A shallow protein surface poses an awkward chemical problem: a binder has to cover exposed nonpolar groups while compensating the neighboring charges and backbone groups for the water they lose. The target here was such a surface, formed by loops and helices on a thioredoxin from Marseilleviridae. All structures and outcomes below were computed, and none was measured in an assay.

Target sequence: MKRTPQPQQTQRRVPQELNDSNFAAAIRSNKFYVVDAWASWCGPCRNMLPKFDELTAACARKDVSFAKVHVADPACSRLKEALKISSLPTFIIFKDGVEVSRKSGGDEVKAMAAWIDQFIGKPQ

Starting design, a helical minibinder of 90 residues: MSKKELKKAFDELLEEIEDFLEELSKAGIYGALQQNLFRFQMRVSKEKSKLNGDHSQKMIKKYKKEYKKLRKKVKKKVKKKKKKKKKKKQ

This is the structural model for those sequences.
Amino acid sequence: MKRTPQPQQTQRRVPQELNDSNFAAAIRSNKFYVVDAWASWCGPCRNMLPKFDELTAACARKDVSFAKVHVADPACSRLKEALKISSLPTFIIFKDGVEVSRKSGGDEVKAMAAWIDQFIGKPQ
Amino acid sequence: MSKKELKKAFDELLEEIEDFLEELSKAGIYGALQQNLFRFQMRVSKEKSKLNGDHSQKMIKKYKKEYKKLRKKVKKKVKKKKKKKKKKKQ
Repeated sequence: MKRTPQPQQTQRRVPQELNDSNFAAAIRSNKFYVVDAWASWCGPCRNMLPKFDELTAACARKDVSFAKVHVADPACSRLKEALKISSLPTFIIFKDGVEVSRKSGGDEVKAMAAWIDQFIGKPQ
Repeated sequence: MSKKELKKAFDELLEEIEDFLEELSKAGIYGALQQNLFRFQMRVSKEKSKLNGDHSQKMIKKYKKEYKKLRKKVKKKVKKKKKKKKKKKQ
């Protein structure tokens, strides 16, 4: 079975891979989704991949999910247009399936975390 | 041109642009020209999604000309970067 409908209760979280076929269902499956839109030809995008992995692994909140969209993949051609991606990398925060913020360009892990926290709120 | 033939022409141009973006990645080119090439690819993709007979046929001709110019500009910059890298490694 290649599909895991629930993240395992493991020690390490990884970003989910999304494309045209699963994006809409995925972003509605959790309260918050943070999406990294990237392409393999984009150097700054590749530099951000391990940083995005770090953000994902460090997030203890179960109501926040992290995902990647490889916009150069033909399986993402509709999603690339629908998300109105005009520069790479682009990071997008969804709340209840609706975009609430986006950030163009890479940044340090601390800055990215602060931006995300701004929209998901800190645990009270 | 038929709708099928127009779709194929747009697909071929989109593939050419994608291949060039991959070539730039291998050359270490990251910046405004690469981002502009990506935005151009998005414009071409959006026109493909509309497919409107005579209009789309005129637009694919226009995009091919625009791509030719953009490709030359970017290739010139790639040559400059490769020269600097060779000089530094010597």

Each step applied substitutions to the incumbent, meaning the best design up to that point.

## Step 1: Positions 18, 22 and 38

The combination of E18->V and E22->Y in binder helix 1 with F38->N in helix 2 was predicted to be harmful. Neither the starting design nor this variant could be placed reliably on the target, so contacts could not explain the difference. The starting design remained the incumbent.

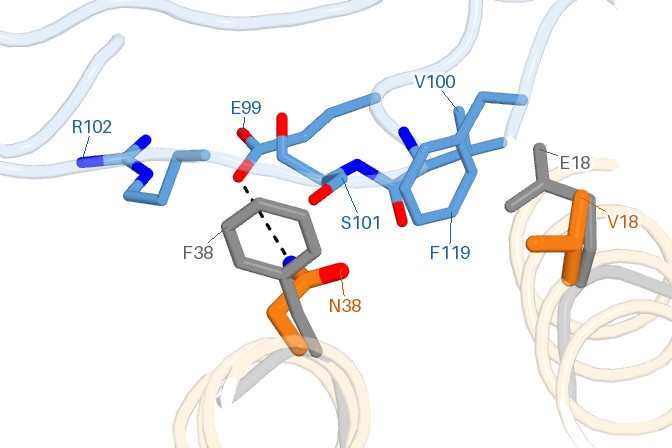
F38->N and E18->V near target E99, V100, S101, R102 and F119, with the old binder overlaid on the new pose, old side chains in gray, new ones in orange and target residues in blue. These views use one predicted model apiece and draw its polar contacts as dashes; the discussion ignores those that don't recur across predictions.

## Step 2: Position 38

On its own, F38->L was computed to be unfavorable and was dropped. Leucine kept the position hydrophobic while giving up the aromatic ring, but with the binding mode still uncertain, the loss could not be traced to a contact.

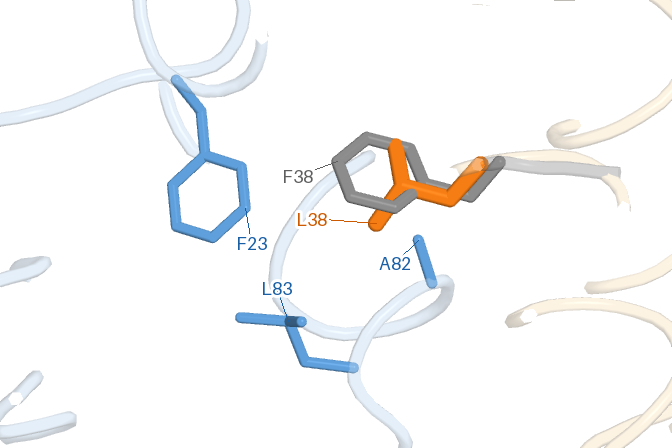
F38->L near target F23, A82 and L83, with the old binder overlaid on the new pose.

## Step 3: Position 21

With L21->I in helix 1, predicted affinity was lower, and leucine stayed. Isoleucine branches close to the backbone and generally suits helices less well. That may have mattered, although there was no dependable complex in which to check it.

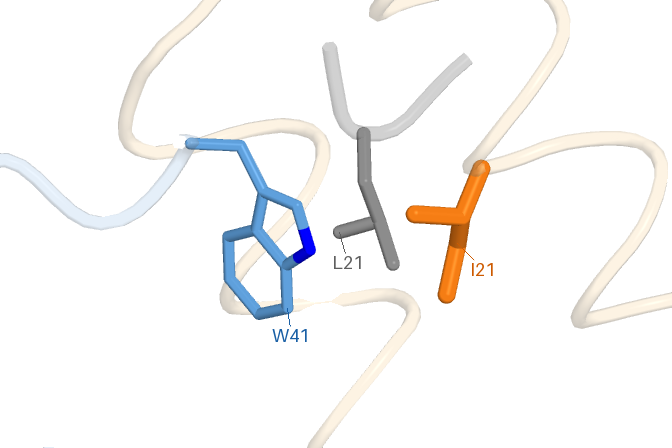
L21->I beside target W41.

## Step 4: Positions 30, 34 and 49

Making Y30->S in a binder loop along with Q34->H and S49->D in helix 2 was predicted to be harmful. The binder still had no settled placement, and the effects could not be separated. None of the three was kept.

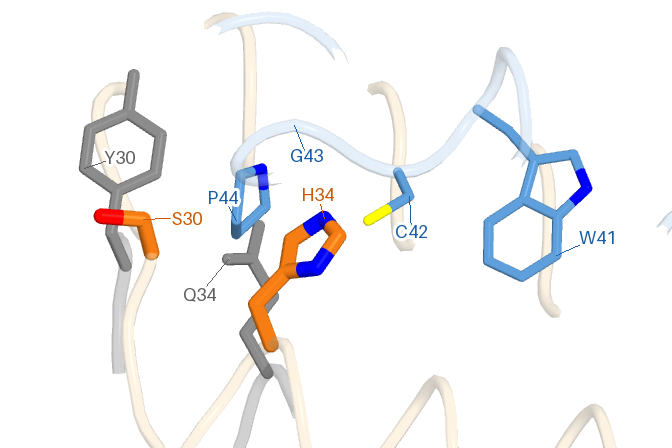
Y30->S and Q34->H near target W41, C42, G43 and P44, with the old binder overlaid on the new pose.

## Step 5: Position 49

The modelled interface improved with S49->H, and this variant became the incumbent. The binder now adopted a credible pose, with H49 resting against target R78 and E81 and hydrogen bonding to E81. Histidine offers both a flat face and hydrogen-bonding nitrogens, which plausibly suited these long, charged side chains better than a short serine did.

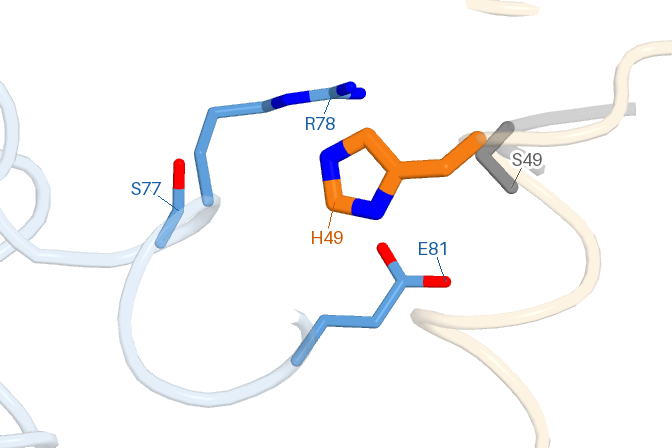
S49->H beside target S77, R78 and E81.

## Step 6: Position 25

S25->G in helix 1 was predicted to be helpful and was carried forward. The serine had lain against target W41 and hydrogen bonded to target R46, whereas glycine only grazed W41. Binder E22 also lost its hydrogen bond to target S40.

In exchange, binder Y30 settled onto target P44, and the backbone of binder K46 gained a hydrogen bond to target E81. Removing a side chain may have let the whole binder seat itself better.

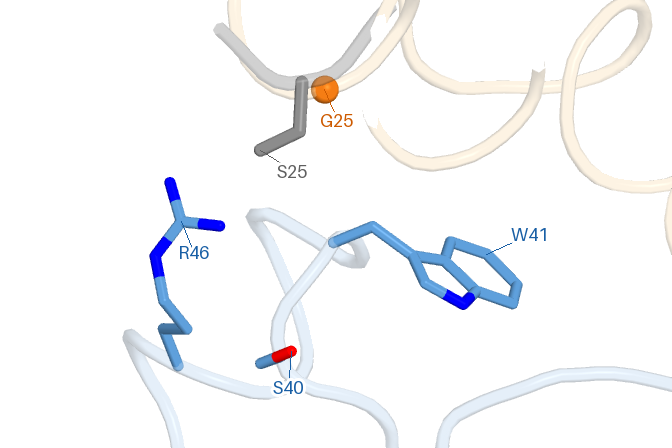
S25->G beside target S40, W41 and R46.

## Step 7: Position 46

K46->R in binder helix 2 left predicted affinity about the same. Lysine had bonded to target E81 through its backbone, while arginine only brushed that residue. The particular contact made here seemed to matter little, and the incumbent kept its lysine.

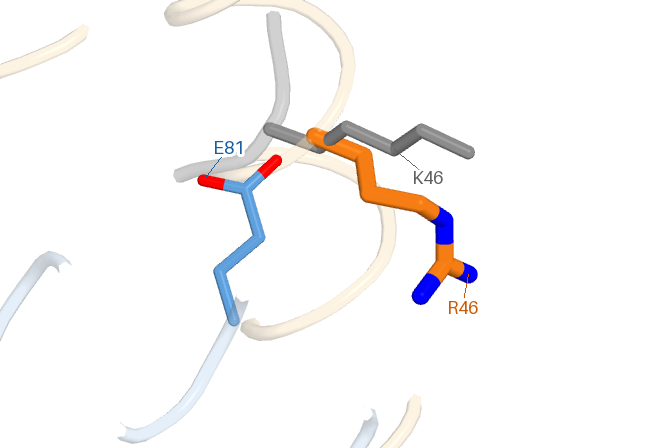
Binder K46->R beside target E81.

## Step 8: Position 35

Q35->T in helix 2 was predicted to be harmless but brought no gain, so it was not adopted. Glutamine had lain along target S87 and hydrogen bonded to the backbone of L88, while the shorter threonine scarcely reached S86 and S87. Binder K46 traded its backbone bond to target E81 for packing, and binder H49 stopped packing against E81. The contacts did not explain why these losses cost so little.

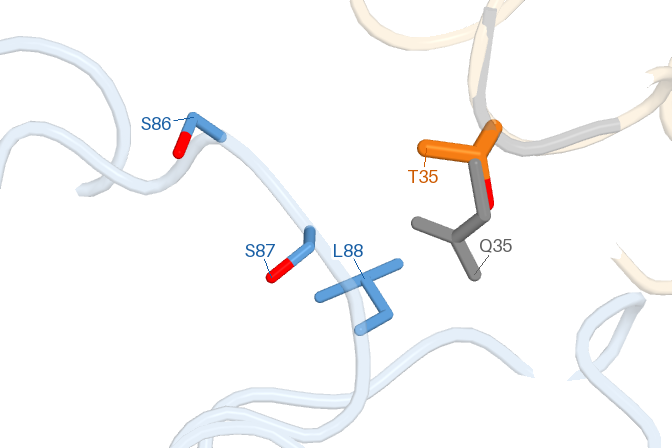
Q35->T beside target S86, S87 and L88.

## Step 9: Positions 30, 34 and 70

Together, Y30->N, Q34->L and L70->A were computed to be favorable, and all entered the incumbent. Tyrosine had covered target G43 and P44 and hydrogen bonded to target R46. Asparagine kept the P44 contact and bonded to the G43 backbone instead.

At binder position 34, leucine gave up glutamine's hydrogen bond to the target W41 backbone but still lay against that tryptophan, a natural partner for a nonpolar side chain. Position 70, in helix 3, had no persistent target contact before or after. No single substitution could be credited with the gain.

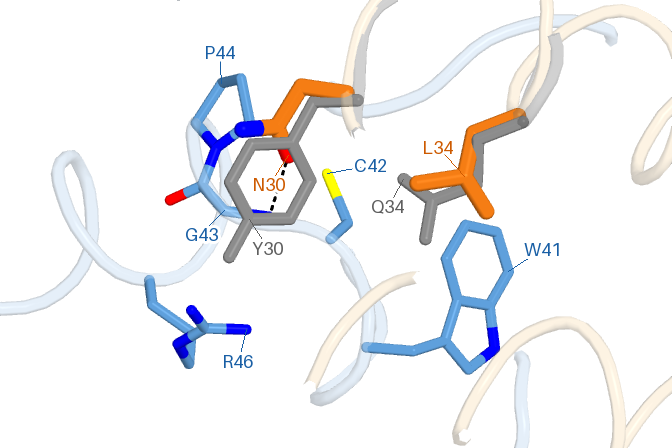
Y30->N and Q34->L beside target W41, C42, G43, P44 and R46.

## Step 10: Position 18

E18->L was computed to be roughly neutral, and glutamate stayed. It had hydrogen bonded to target W41 and leaned on A72, whereas leucine made only glancing contact with either. Those interactions were therefore probably not major supports of the interface.

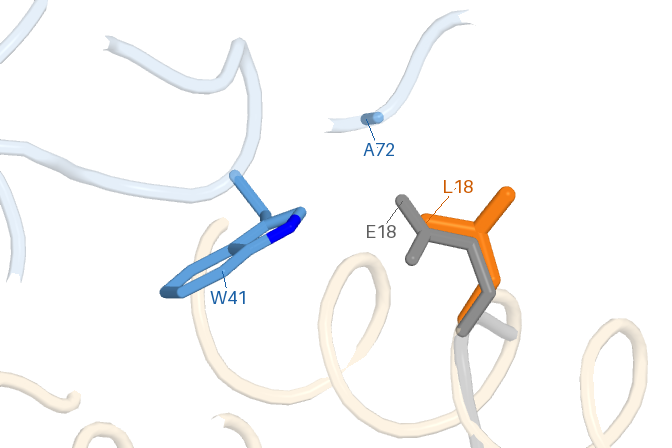
E18->L beside target W41 and A72.

## Step 11: Position 77

Predicted affinity was essentially unchanged by K77->E in binder helix 3, which was not kept. Neither side chain engaged the target consistently, which fitted the indifference to a charge reversal.

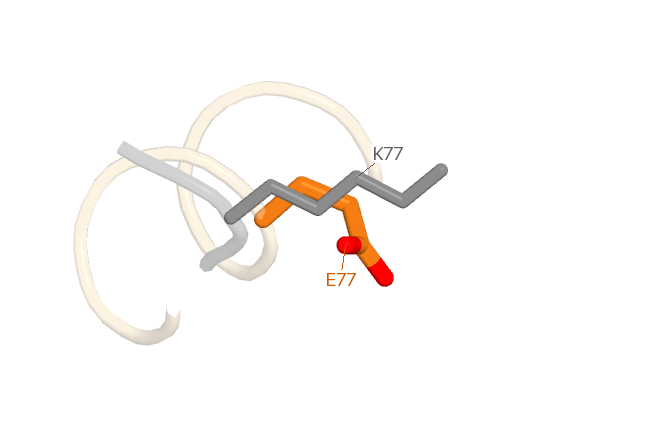
Binder K77->E, with no target residue near enough to draw.

## Step 12: Positions 11 and 49

With D11->E and H49->R, the modelled interface deteriorated, and the incumbent stood. Position 11, in helix 1, made no lasting target contact in either form. Arginine formed a salt bridge with target E81 but lost the packing that histidine had provided against R78 and E81. The ring's fit may have been worth more than an exposed charge pair, although an effect of D11->E could not be excluded.

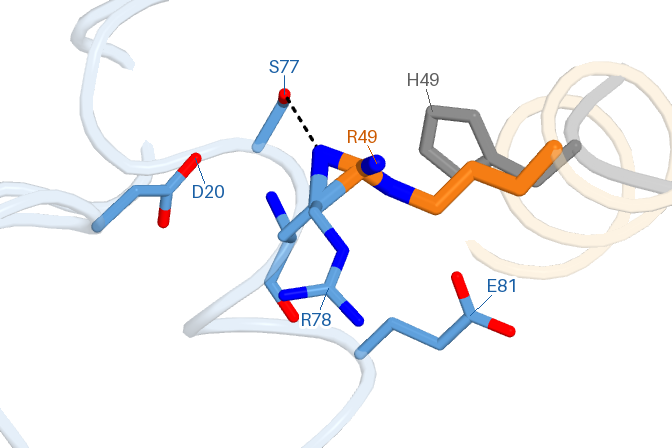
H49->R near target D20, S77, R78 and E81.

## Step 13: Positions 14 and 20

Predicted affinity was higher after L14->E and F20->L in helix 1, and both were retained. Leucine 14 had found no regular partner on the target, but glutamate formed a salt bridge with target K80. Position 20 remained without a stable target contact.

Binder L34 also gained packing against target C42, while binder E18 and E22 lost theirs against A72 and W41, respectively. The added charge pair was a plausible source of the gain, but it was not tested alone.

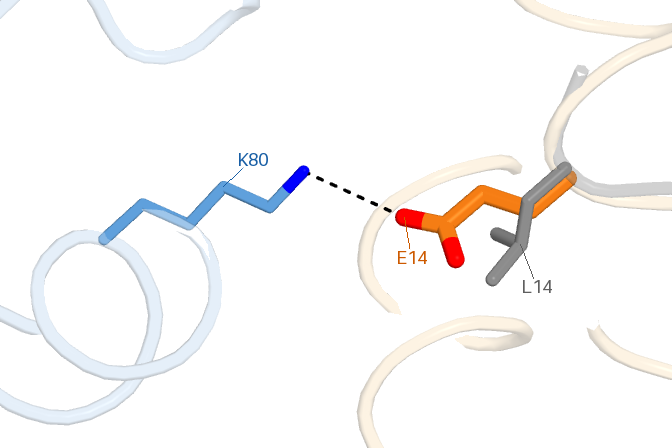
L14->E beside target K80.

## Step 14: Position 63

Y63->F in helix 3 was predicted to make no appreciable difference, so tyrosine stayed. Neither ring held a contact with the target. Binder K46 picked up packing against target E81, with no evident benefit.

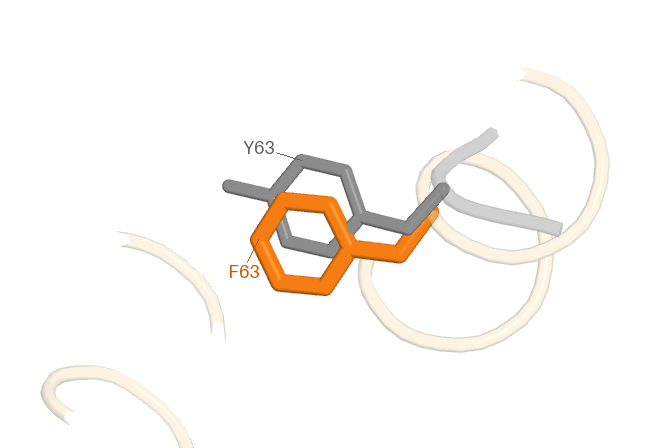
Y63->F, with no target residue near enough to draw.

## Step 15: Positions 21 and 46

Pairing L21->G with K46->R was computed to be strongly unfavorable, and both were discarded. Leucine had pressed against target W41, which glycine hardly reached. At binder position 46, packing against target E81 replaced the backbone hydrogen bond. Binder E22 regained contact with W41, while binder N30 lost its bond to the target G43 backbone.

Because K46->R alone had been neutral in an earlier incumbent, L21->G was the likelier cause. Glycine would both uncover part of the tryptophan and loosen helix 1.

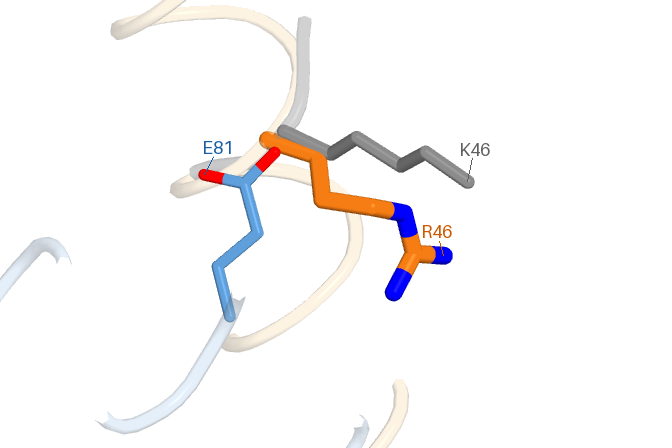
Binder K46->R beside target E81.

## Step 16: Position 38

Predicted affinity was far lower with F38->M, which was rejected. Phenylalanine had nestled among target W41, V71, I85, S86, S87 and L88, and with methionine the binder could no longer be placed with confidence. A broad, rigid ring probably filled this largely nonpolar patch in a way that a flexible chain could not. That reading also fitted the earlier setbacks with leucine and, among other substitutions, asparagine.

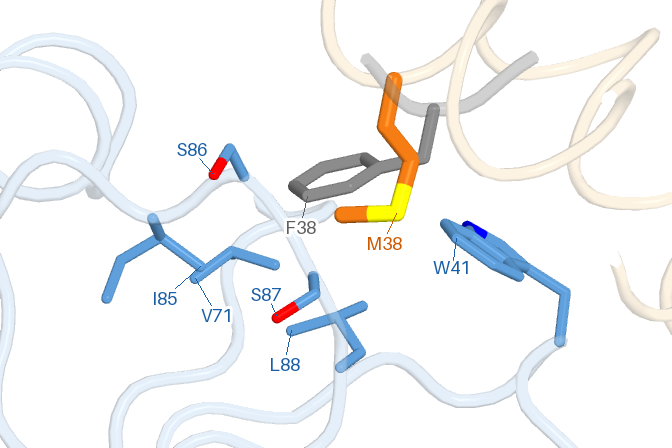
F38->M with target W41, V71, I85, S86, S87 and L88.

## The final design and the target's preferences

The best design overall came from step 13 and carried L14->E, F20->L, S25->G, Y30->N, Q34->L, S49->H and L70->A. It was computed to be far more favorable than the start, with a confidently modelled interface.

Final sequence: MSKKELKKAFDELEEEIEDLLEELGKAGINGALLQNLFRFQMRVSKEKHKLNGDHSQKMIKKYKKEYKKARKKVKKKVKKKKKKKKKKKQ

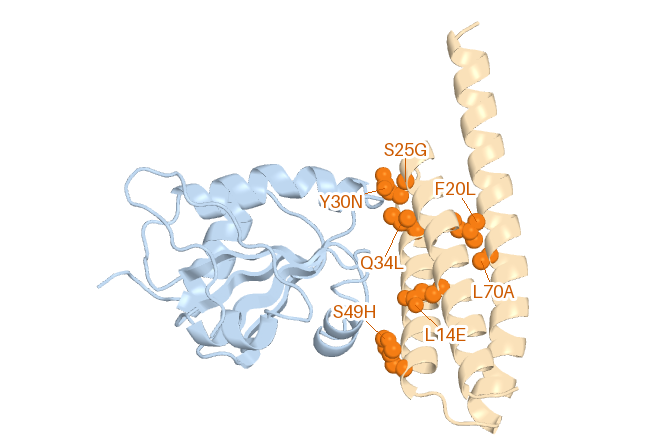
The final complex, with the target in pale blue, the binder in pale orange and side chains that differ from the start as orange spheres.

The predictions favored a hydrophobic center around target W41, with binder F38 reaching across to V71 and the I85 to L88 loop, and leucines at 21 and 34 against the tryptophan. Nearby they favored glycine at 25 and, as part of a combined change, asparagine at 30 bonded to the target backbone.

Along the target's charged helix, they favored histidine at 49 against R78 and E81 and probably an acidic residue at 14 opposite K80. Binder M42 lay against K80 and E81, and binder R39 bonded to the S86 backbone, but neither was varied. Positions 18, 35 and 46 contributed hydrogen bonds yet tolerated the single substitutions tried.

The predictions argued most clearly against giving up the ring at 38. They also disfavored isoleucine at 21 and, on the less direct evidence of combined substitutions, glycine at 21 and arginine or aspartate at 49.